The target is a cupin domain-containing protein from Nitrososphaerota: MGVKVWRWGSKEWKDVDEGIRRKVVATVEGCMIAVYEIKKGAKVPMHNHPEMQMGVIIEGKGMFRTGGGDVTLVKGDSYSLDSGEYHEFEALEDCIVVDLFIPAREDFKKEVKEPDLII

The starting antibody Fv, with heavy and light chains each numbered sequentially, is: VH: EVQLVESGGGLVQPGRSLTLSCGASGFTVRENIMHWVRQAPGKGLEWVSGITAYTSKTGYADSVKGRFIISRDNAKNSLYLHMRSLTAEDTALYYCAKDKYGYESSGGFFAYWGQGTLVTVSS VL: QSVLTQPPSVSAAPGQKVAISCSGSTSDLELVPFSWYQQFPGTAPKLLLYDNNKRPSGIPDRFSGSKSGTSATLGITGLQTGDEAVYFCSTVDLKGGYILFGGGTKLTVL

Computed backbone of the complex, before any changes:
């Protein structure tokens, strides 16, 4: 019982597509944190997944396109996507995005490491 | 090794109710988006209903909305379709289907289907 | 409501090629991928293509797919008598969250 720490500098980036890379930062029972860097003009194409998703725009400006409509998000804005919600994200500026998946993304589990520190 | 087995079909009178079951093996129903698809004899495929993973958000075709209820039982790893107020137009082979082929796909398609269970609505 | 329209039937000789069209009725279908299913009499549908043009394991490369705007096409080359089946296109109605199927195309190999 204590604090589990995943150090930012110890995590490896994975190239997802041209202009898109991801760092799976941490996972615990029931959720996973990932950070995306998405260059201006790059697009995560329309898709869904069973995991619920919440996120926050840390830097930049981007657009979600969903069945419920399109929305532009800027630095500091948060969002959520229900299980199975189709979504597409396009970076209108270079973006840094933090996503929380509930539960942990099954397809990302191999990208997460053990904590660097447990106190 | 993914298998889906539907059951509970049969002959019923119009206006009556029927519950279909789908037993799943090789995967966890709670962790997957699941669907019912039907096919009337000699006709095409019609999506009937879907249920999200983890949450219980459901969707229905207009033709069954208000009459059919999709549900799951996580302890039994099973999917259900509760059908009420049946009409002759509900006569079909009912398939249970699992959404998605693999992790790198967009979703909204069915790589795994059951064998189907026949529902006949007739006087 | 979005509708997918397929020709009711197509035919071609063994060894030839055929294209089966799937025309979508709304502009929202530009945003979503198409899938295709093959169904033999008395059997469940079988996934043939997903994400417009990707083949599951076990599907030979003579089956191909493409998407242009709101329309999709299934191509079959080197036709065999065993390809005689009904072919369904499918996609998502993004706004309603529904799964859509075309009416199906019966392929006859003469």
């Amino acid at each position: 019982m204590g604090v589990k720490v995943w150090r930012w500098g110890s995590k490896e980036w994975k190239d997802v597509d041209e202009g898109i890379r991801r760092k799976v930062v941490a996972t615990v029972e029931g959720c996973m944190i990932a950070v995306y860097e998405i260059k201006k003009g790059a697009k995560v194409p329309m898709h869904n997944h069973p995991e619920m998703q919440m996120g926050v725009i840390i830097e930049g400006k981007g657009m979600f396109r969903t069945g419920g409509g399109d929305v532009t998000l800027v630095k500091g804005d948060s969002y959520s996507l229900d299980s199975g919600e189709y979504h597409e994200f396009e970076a209108l500026e270079d973006c840094i995005v933090v996503d929380l998946f509930i539960p942990a993304r099954e397809d990302f589990k191999k990208e997460v490491k053990e904590p660097d520190l447990i106190i | 090794e993914v298998q889906l087995v539907e059951s509970g079909g049969g002959l019923v009178q119009p206006g009556r109710s029927l519950t279909l079951s789908c037993g799943a093996s090789g995967f966890t129903v709670r962790e997957n988006i699941m669907h019912w698809v039907r096919q009337a004899p000699g006709k095409g495929l019609e999506w009937v209903s879907g249920i999200t993973a983890y949450t219980s958000k459901t969707g229905y075709a207009d033709s069954v909305k208000g009459r059919f209820i999709i549900s799951r039982d996580n302890a039994k790893n099973s999917l259900y379709l509760h059908m009420r107020s049946l009409t002759a137009e509900d006569t079909a082979l009912y398939y249970c289907a699992k959404d998605k082929y693999g992790y790198e796909s967009s979703g909204g398609f069915f790589a795994y289907w059951g064998q189907g269970t026949l529902v006949t609505v007739s006087s | 409501q979005s509708v997918l329209t397929q020709p009711p039937s197509v035919s071609a000789a063994p060894g030839q090629k055929v294209a089966i069209s799937c025309s979508g009725s709304t502009s929202d279908l530009e945003l979503v991928p198409f899938s295709w299913y093959q169904q033999f009499p008395g059997t469940a549908p079988k996934l043939l293509l997903y994400d417009n043009n990707k083949r599951p394991s076990g599907i030979p490369d003579r089956f191909s797919g493409s998407k242009s705007g709101t329309s999709a096409t299934l191509g079959i080359t080197g036709l065999q008598t065993g390809d005689e089946a009904v072919y369904f296109c499918s996609t998502v109605d993004l706004k309603g969250g529904y799964i859509l199927f075309g009416g199906g195309t019966k392929l006859t190999v003469l």

Every complex described here is a computed model, and every binding outcome is a prediction drawn from it, not a measurement.

What happens if we mutate heavy serine 105 to tyrosine? Predicted binding is reduced, and the starting design remains the incumbent. The serine, in CDR-H3, only grazes target Asn48. The model cannot place the tyrosine candidate reliably, so there are no new contacts to explain the result.

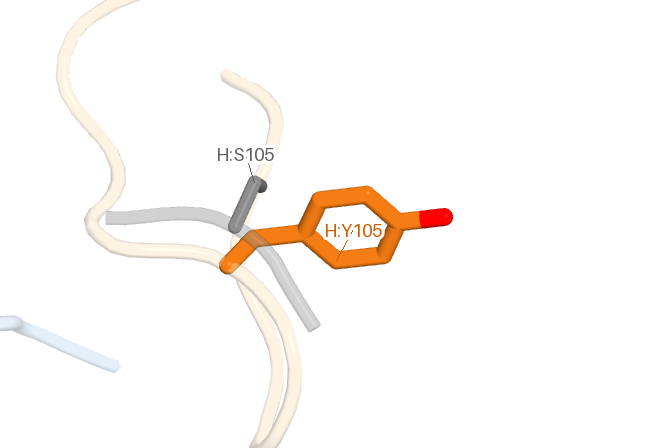
Heavy serine 105 to tyrosine is shown with the old side chain gray and the new one orange; target residues, blue in other close-ups, are too distant to draw. The close-ups each come from a single predicted structure, whose polar contacts are dashed; the text goes by what most predictions agree on, which may be fewer bonds.

What about mutating light leucine 31 to arginine, leucine 94 to phenylalanine and lysine 95 to arginine together? Predicted affinity is far higher, and all three are carried forward. In CDR-L1, Leu31 rested on target Met46, whereas Arg31 lies against target Arg65 and forms a salt bridge with Glu88, despite the nearby positive charges of target Lys43 and Arg65. In CDR-L3, Phe94 keeps the leucine's contacts with target Met46 and Tyr86 and adds Thr66. Light Lys95 merely brushed target Gly67, but Arg95 hydrogen-bonds to the backbone of target Thr66 and pairs with Asp70. Heavy Ile33 and light Val32 also settle against target Pro50 and Met46, respectively. Charge pairing and broader packing probably both help, though this candidate cannot apportion the credit.

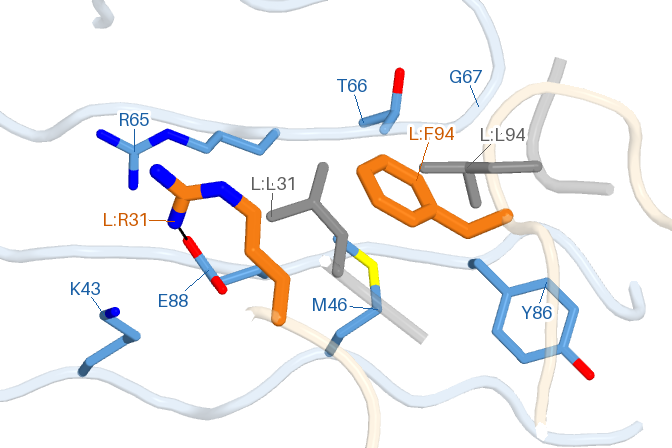
Light leucine 94 to phenylalanine and leucine 31 to arginine appear with target Lys43, Met46, Arg65, Thr66, Tyr86 and Glu88.

How does heavy tyrosine 103 to valine fare? The calculation favors it, and it becomes the incumbent. Either side chain makes only glancing contact with target Asp107, but neighboring heavy Glu104 now lies against target Phe108. The smaller, branched residue may help indirectly, by letting CDR-H3 sit differently.

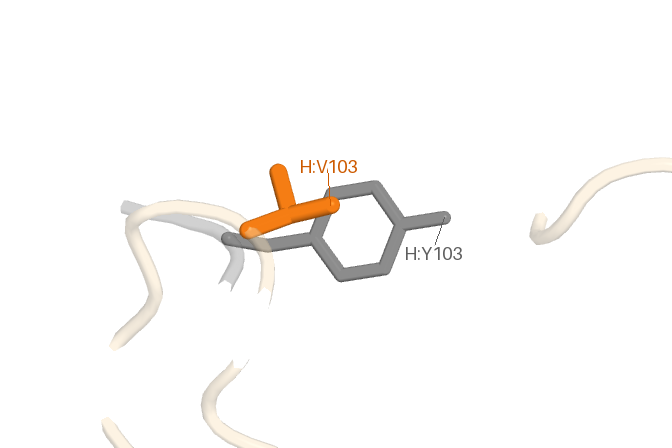
Heavy tyrosine 103 to valine is shown, with no target residue near enough to draw.

What does heavy glycine 107 to leucine do? By the model, this candidate is less likely to bind, so the glycine stays. Gly107 skims target Asn48 and Tyr86, while leucine presses against target Met46, His47 and Tyr86. However, heavy Glu104 loses target Phe108, suggesting that extra packing here comes at a cost elsewhere in the loop.

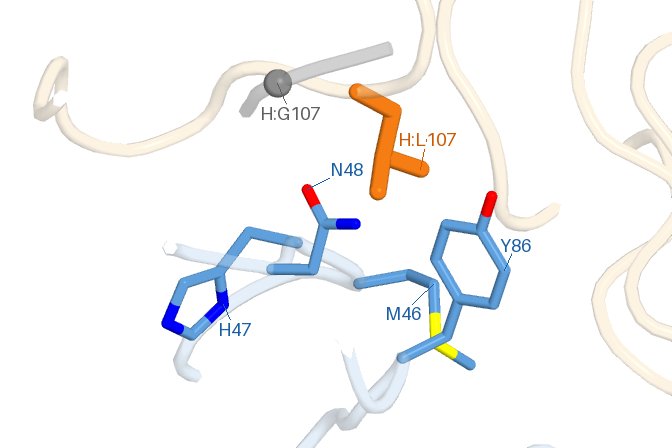
Heavy glycine 107 to leucine is seen beside target Met46, His47, Asn48 and Tyr86.

And if we combine heavy tyrosine 101 to phenylalanine, light valine 92 to isoleucine and light phenylalanine 94 to leucine? Predicted affinity is lower, and none is kept. Heavy 101 has no lasting target contact either way, and light 92 touches target Tyr86 in both forms. Light Leu94 gives up target Thr66, light Arg31 loses its salt bridge to target Glu88, and light Val32 leaves target Met46. The losses cluster in the light chain, but this candidate alone cannot assign a cause.

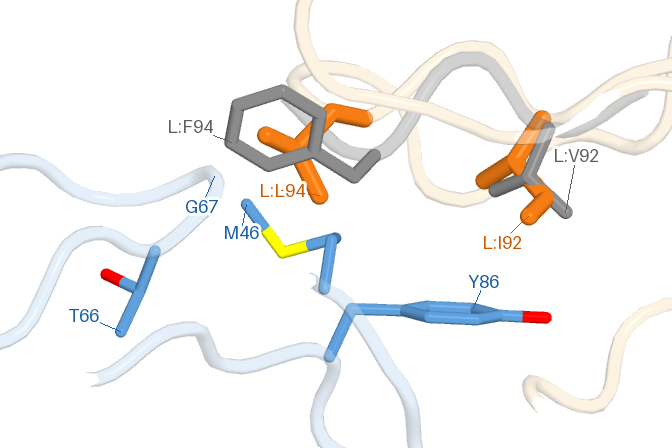
Light phenylalanine 94 to leucine and valine 92 to isoleucine are drawn with target Met46, Thr66, Gly67 and Tyr86.

What does light phenylalanine 94 to leucine do alone? It is disfavored by the calculation, and Phe94 remains. Leucine still meets target Met46 and Tyr86 but misses Thr66, and light Arg31 parts from target Arg65 and Glu88. Heavy Lys100 and Ser106 gain packing with target Pro50 and His47, respectively, apparently without compensating. We can infer that the aromatic ring both covers its own patch and helps hold CDR-L1 against the target.

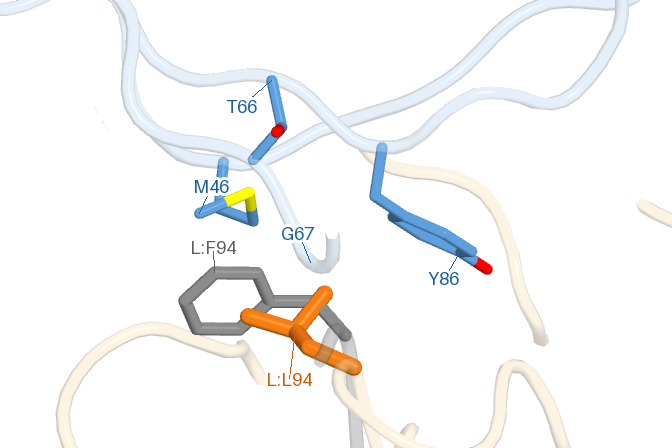
Light phenylalanine 94 to leucine is shown among target Met46, Thr66, Gly67 and Tyr86.

What follows from heavy asparagine 32 to arginine with heavy tyrosine 101 to asparagine? Predicted binding is improved, giving a new incumbent. In CDR-H1, Asn32 had no persistent target contact, and Arg32 only just reaches target Pro50 and Glu106. Heavy 101 still has no stable partner, and heavy Thr55 loses target Met52. Attraction between the arginine and glutamate is conceivable, but the contacts do not really explain the gain.

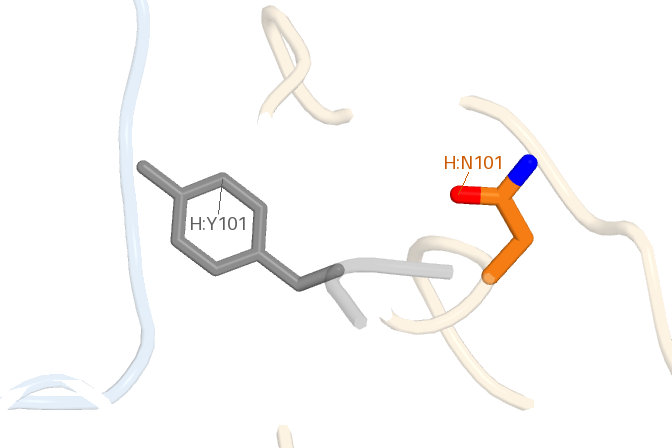
Heavy tyrosine 101 to asparagine is shown with the old binder laid onto the new pose and no target residue close enough to draw.

How does heavy serine 105 to tyrosine behave in this incumbent? Predicted affinity is lower, and the serine is retained. Serine lightly touches target His47 and Asn48, whereas tyrosine lies against target Val16, Val44 and Pro45. Heavy Asn101 gains target Pro50, but heavy Lys100 and Ser106 lose their hydrogen bonds to the backbone of target Asn48. Accommodating the ring seems to pull the loop off these polar anchors.

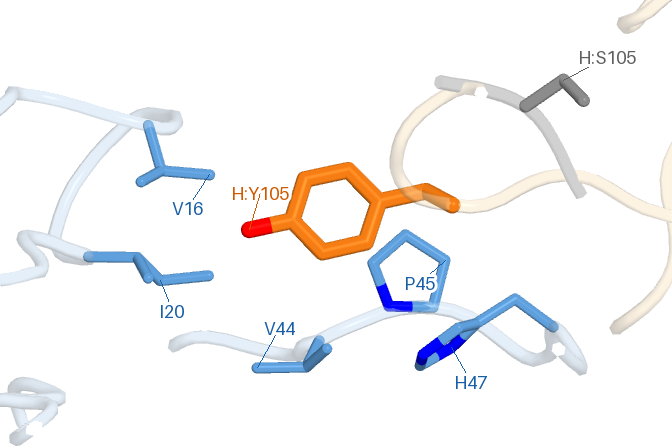
Heavy serine 105 to tyrosine, with the old binder laid onto the new pose, appears near target Val16, Ile20, Val44, Pro45 and His47.

What of heavy serine 56 to glycine together with light proline 33 to tyrosine? The model finds this candidate more likely to bind, and both mutations are kept. Heavy 56 makes no sustained target contact before or after. Light Pro33 scarcely met target Met46, while Tyr33 rests on target Pro45. Aromatic rings often pack well against proline, which makes this a plausible source of the gain, although the glycine may contribute.

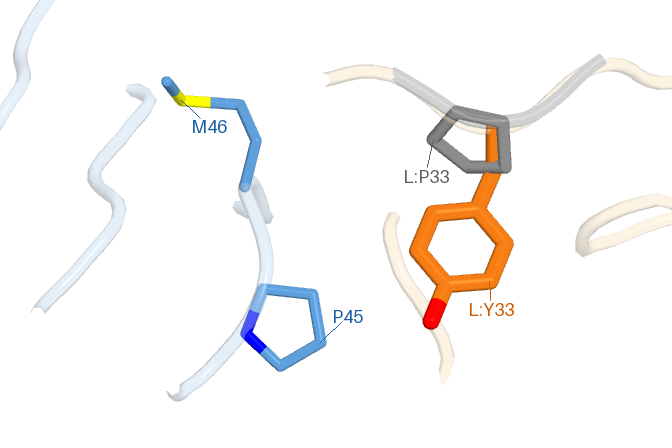
Light proline 33 to tyrosine is drawn beside target Pro45 and Met46.

Where do heavy threonine 52 to leucine, light arginine 31 to isoleucine and light phenylalanine 94 to histidine take us? Predicted binding is greatly reduced, and the incumbent stands. Before, heavy Thr52 touched target Ser83, light Arg31 paired with target Glu88, and light Phe94 covered target Met46, Thr66 and Tyr86. The candidate yields no trustworthy arrangement to compare. Isoleucine cannot form a salt bridge and histidine is more polar than phenylalanine, but no single mutation can be blamed.

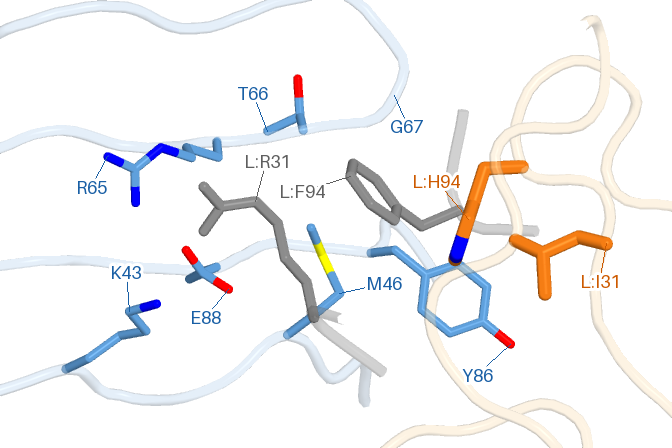
Light phenylalanine 94 to histidine and arginine 31 to isoleucine appear with target Lys43, Met46, Arg65, Thr66, Tyr86 and Glu88.

What would you expect from heavy serine 106 to glycine? The calculation disfavors it, so Ser106 stays. Both residues hydrogen-bond to target Asn48, backbone to backbone, yet with glycine heavy Glu104 comes away from target Phe108. Perhaps the added flexibility leaves the loop less well organized.

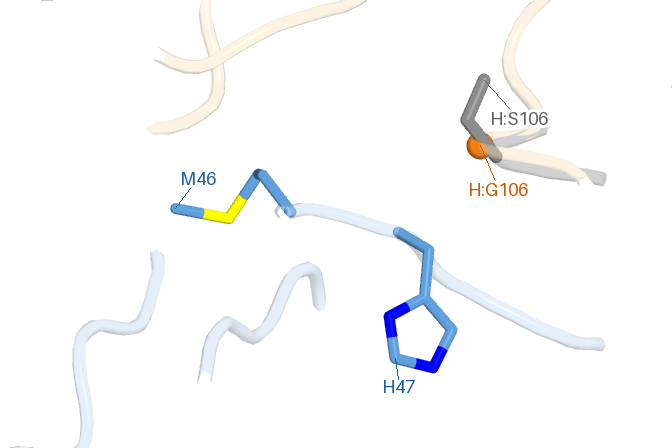
Heavy serine 106 to glycine is shown next to target Met46 and His47.

How about heavy glutamate 104 to aspartate with light arginine 31 to leucine? Predicted affinity is lower, and neither is adopted. Glu104 forms a salt bridge with target Arg22 and lies along Asp107 and Phe108, near the like-charged Glu111. The shorter aspartate keeps target Arg22 and adds a bridge to Arg105, but loses Phe108 and brings its charge close to Asp107. Light Leu31 replaces the arginine's packing and salt bridge with faint contacts to target Lys43, Met46, Arg65 and Glu88. Either mutation could account for the decline.

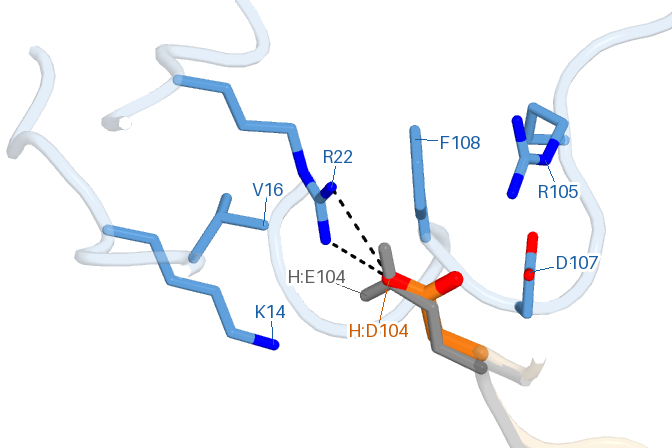
Heavy glutamate 104 to aspartate is seen with target Lys14, Val16, Arg22, Arg105, Asp107 and Phe108.

What comes of heavy threonine 55 to glycine plus heavy glycine 108 to lysine? This candidate is far less likely to bind, by the model, and is set aside. Thr55 touched and hydrogen-bonded to target Asp82, and glycine does neither. Gly108 made a backbone hydrogen bond to target Tyr86; lysine instead leans on that ring and bonds to target Asn48. Heavy Glu104 gains a salt bridge to target Lys14, while heavy Ser106 trades its backbone bond with target Asn48 for packing against Pro45. The lost hydrogen bonds probably outweigh the additions.

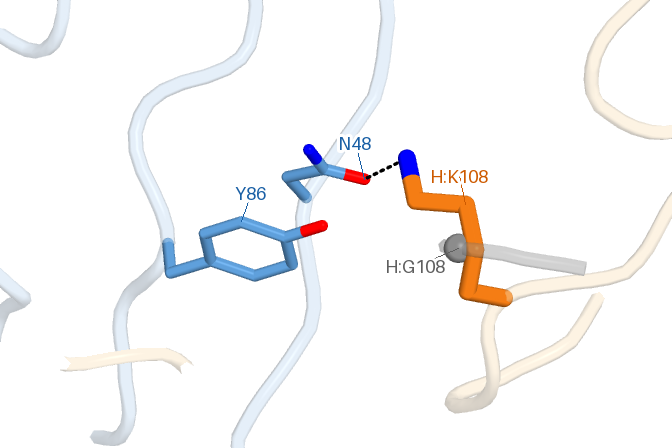
Heavy glycine 108 to lysine is drawn with target Asn48 and Tyr86.

What happens with heavy arginine 32 to tyrosine and heavy glycine 107 to lysine? The calculation strongly disfavors the pair, and the incumbent holds. Tyr32 lacks even the arginine's marginal contact with target Pro50 and Glu106. Lys107 meets target His47 where glycine skirted Asn48 and Tyr86, while heavy Glu104 loses target Phe108 and heavy Gly108 loses its bond to target Tyr86. As with leucine, a side chain at 107 may displace the loop, though the mutation at 32 could share responsibility.

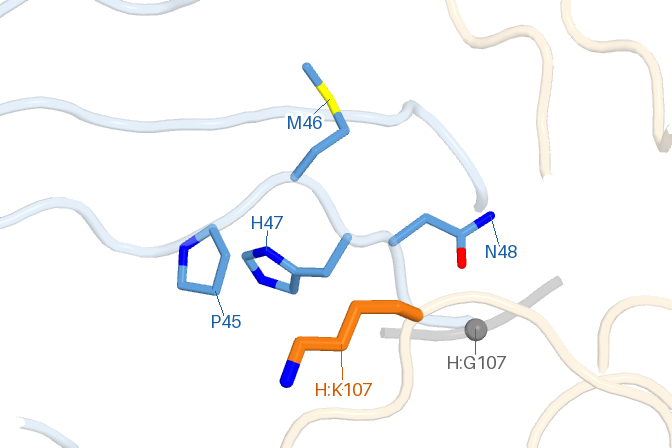
Heavy glycine 107 to lysine appears beside target Pro45, Met46, His47 and Asn48.

The best design overall therefore carries heavy Arg32, Gly56, Asn101 and Val103 with light Arg31, Tyr33, Phe94 and Arg95. Its predicted binding is far better than that of the starting design, and its interface is modeled with confidence. Its sequence is: VH: EVQLVESGGGLVQPGRSLTLSCGASGFTVRERIMHWVRQAPGKGLEWVSGITAYTGKTGYADSVKGRFIISRDNAKNSLYLHMRSLTAEDTALYYCAKDKNGVESSGGFFAYWGQGTLVTVSS VL: QSVLTQPPSVSAAPGQKVAISCSGSTSDLERVYFSWYQQFPGTAPKLLLYDNNKRPSGIPDRFSGSKSGTSATLGITGLQTGDEAVYFCSTVDFRGGYILFGGGTKLTVL

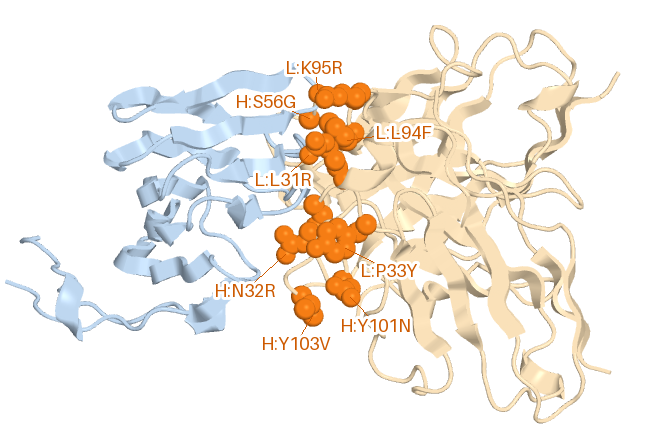
The whole final complex is shown with the target pale blue, the binder pale orange and the side chains that differ from the start as orange spheres.

So what does this target want from a binder? In the light chain, the predictions favor nonpolar and aromatic packing around target Pro45, Met46 and Tyr86, supplied by light Val32, Tyr33, Val92 and Phe94. Of these, only the preference for phenylalanine over leucine at 94 is tested alone. Alongside, they favor designs with arginines at light 31 and 95, reaching target Glu88 and Asp70.

In the favored heavy chain, Ile33, Ala53 and Tyr54 gather around target Pro50, Thr52 meets target Ser83, and polar Thr55 and positive Lys57 engage target Asp82. Heavy Lys100 and Ser106 hydrogen-bond to the backbone of target Asn48, heavy Gly108 bonds to target Tyr86, and heavy Glu104 offers the charge and length to span target Arg22 and Phe108. The predictions favor valine over tyrosine at heavy 103, serine over glycine at 106, and small residues from 105 to 108. They argue against bulky side chains in that stretch, where new contacts repeatedly come with the loss of existing ones.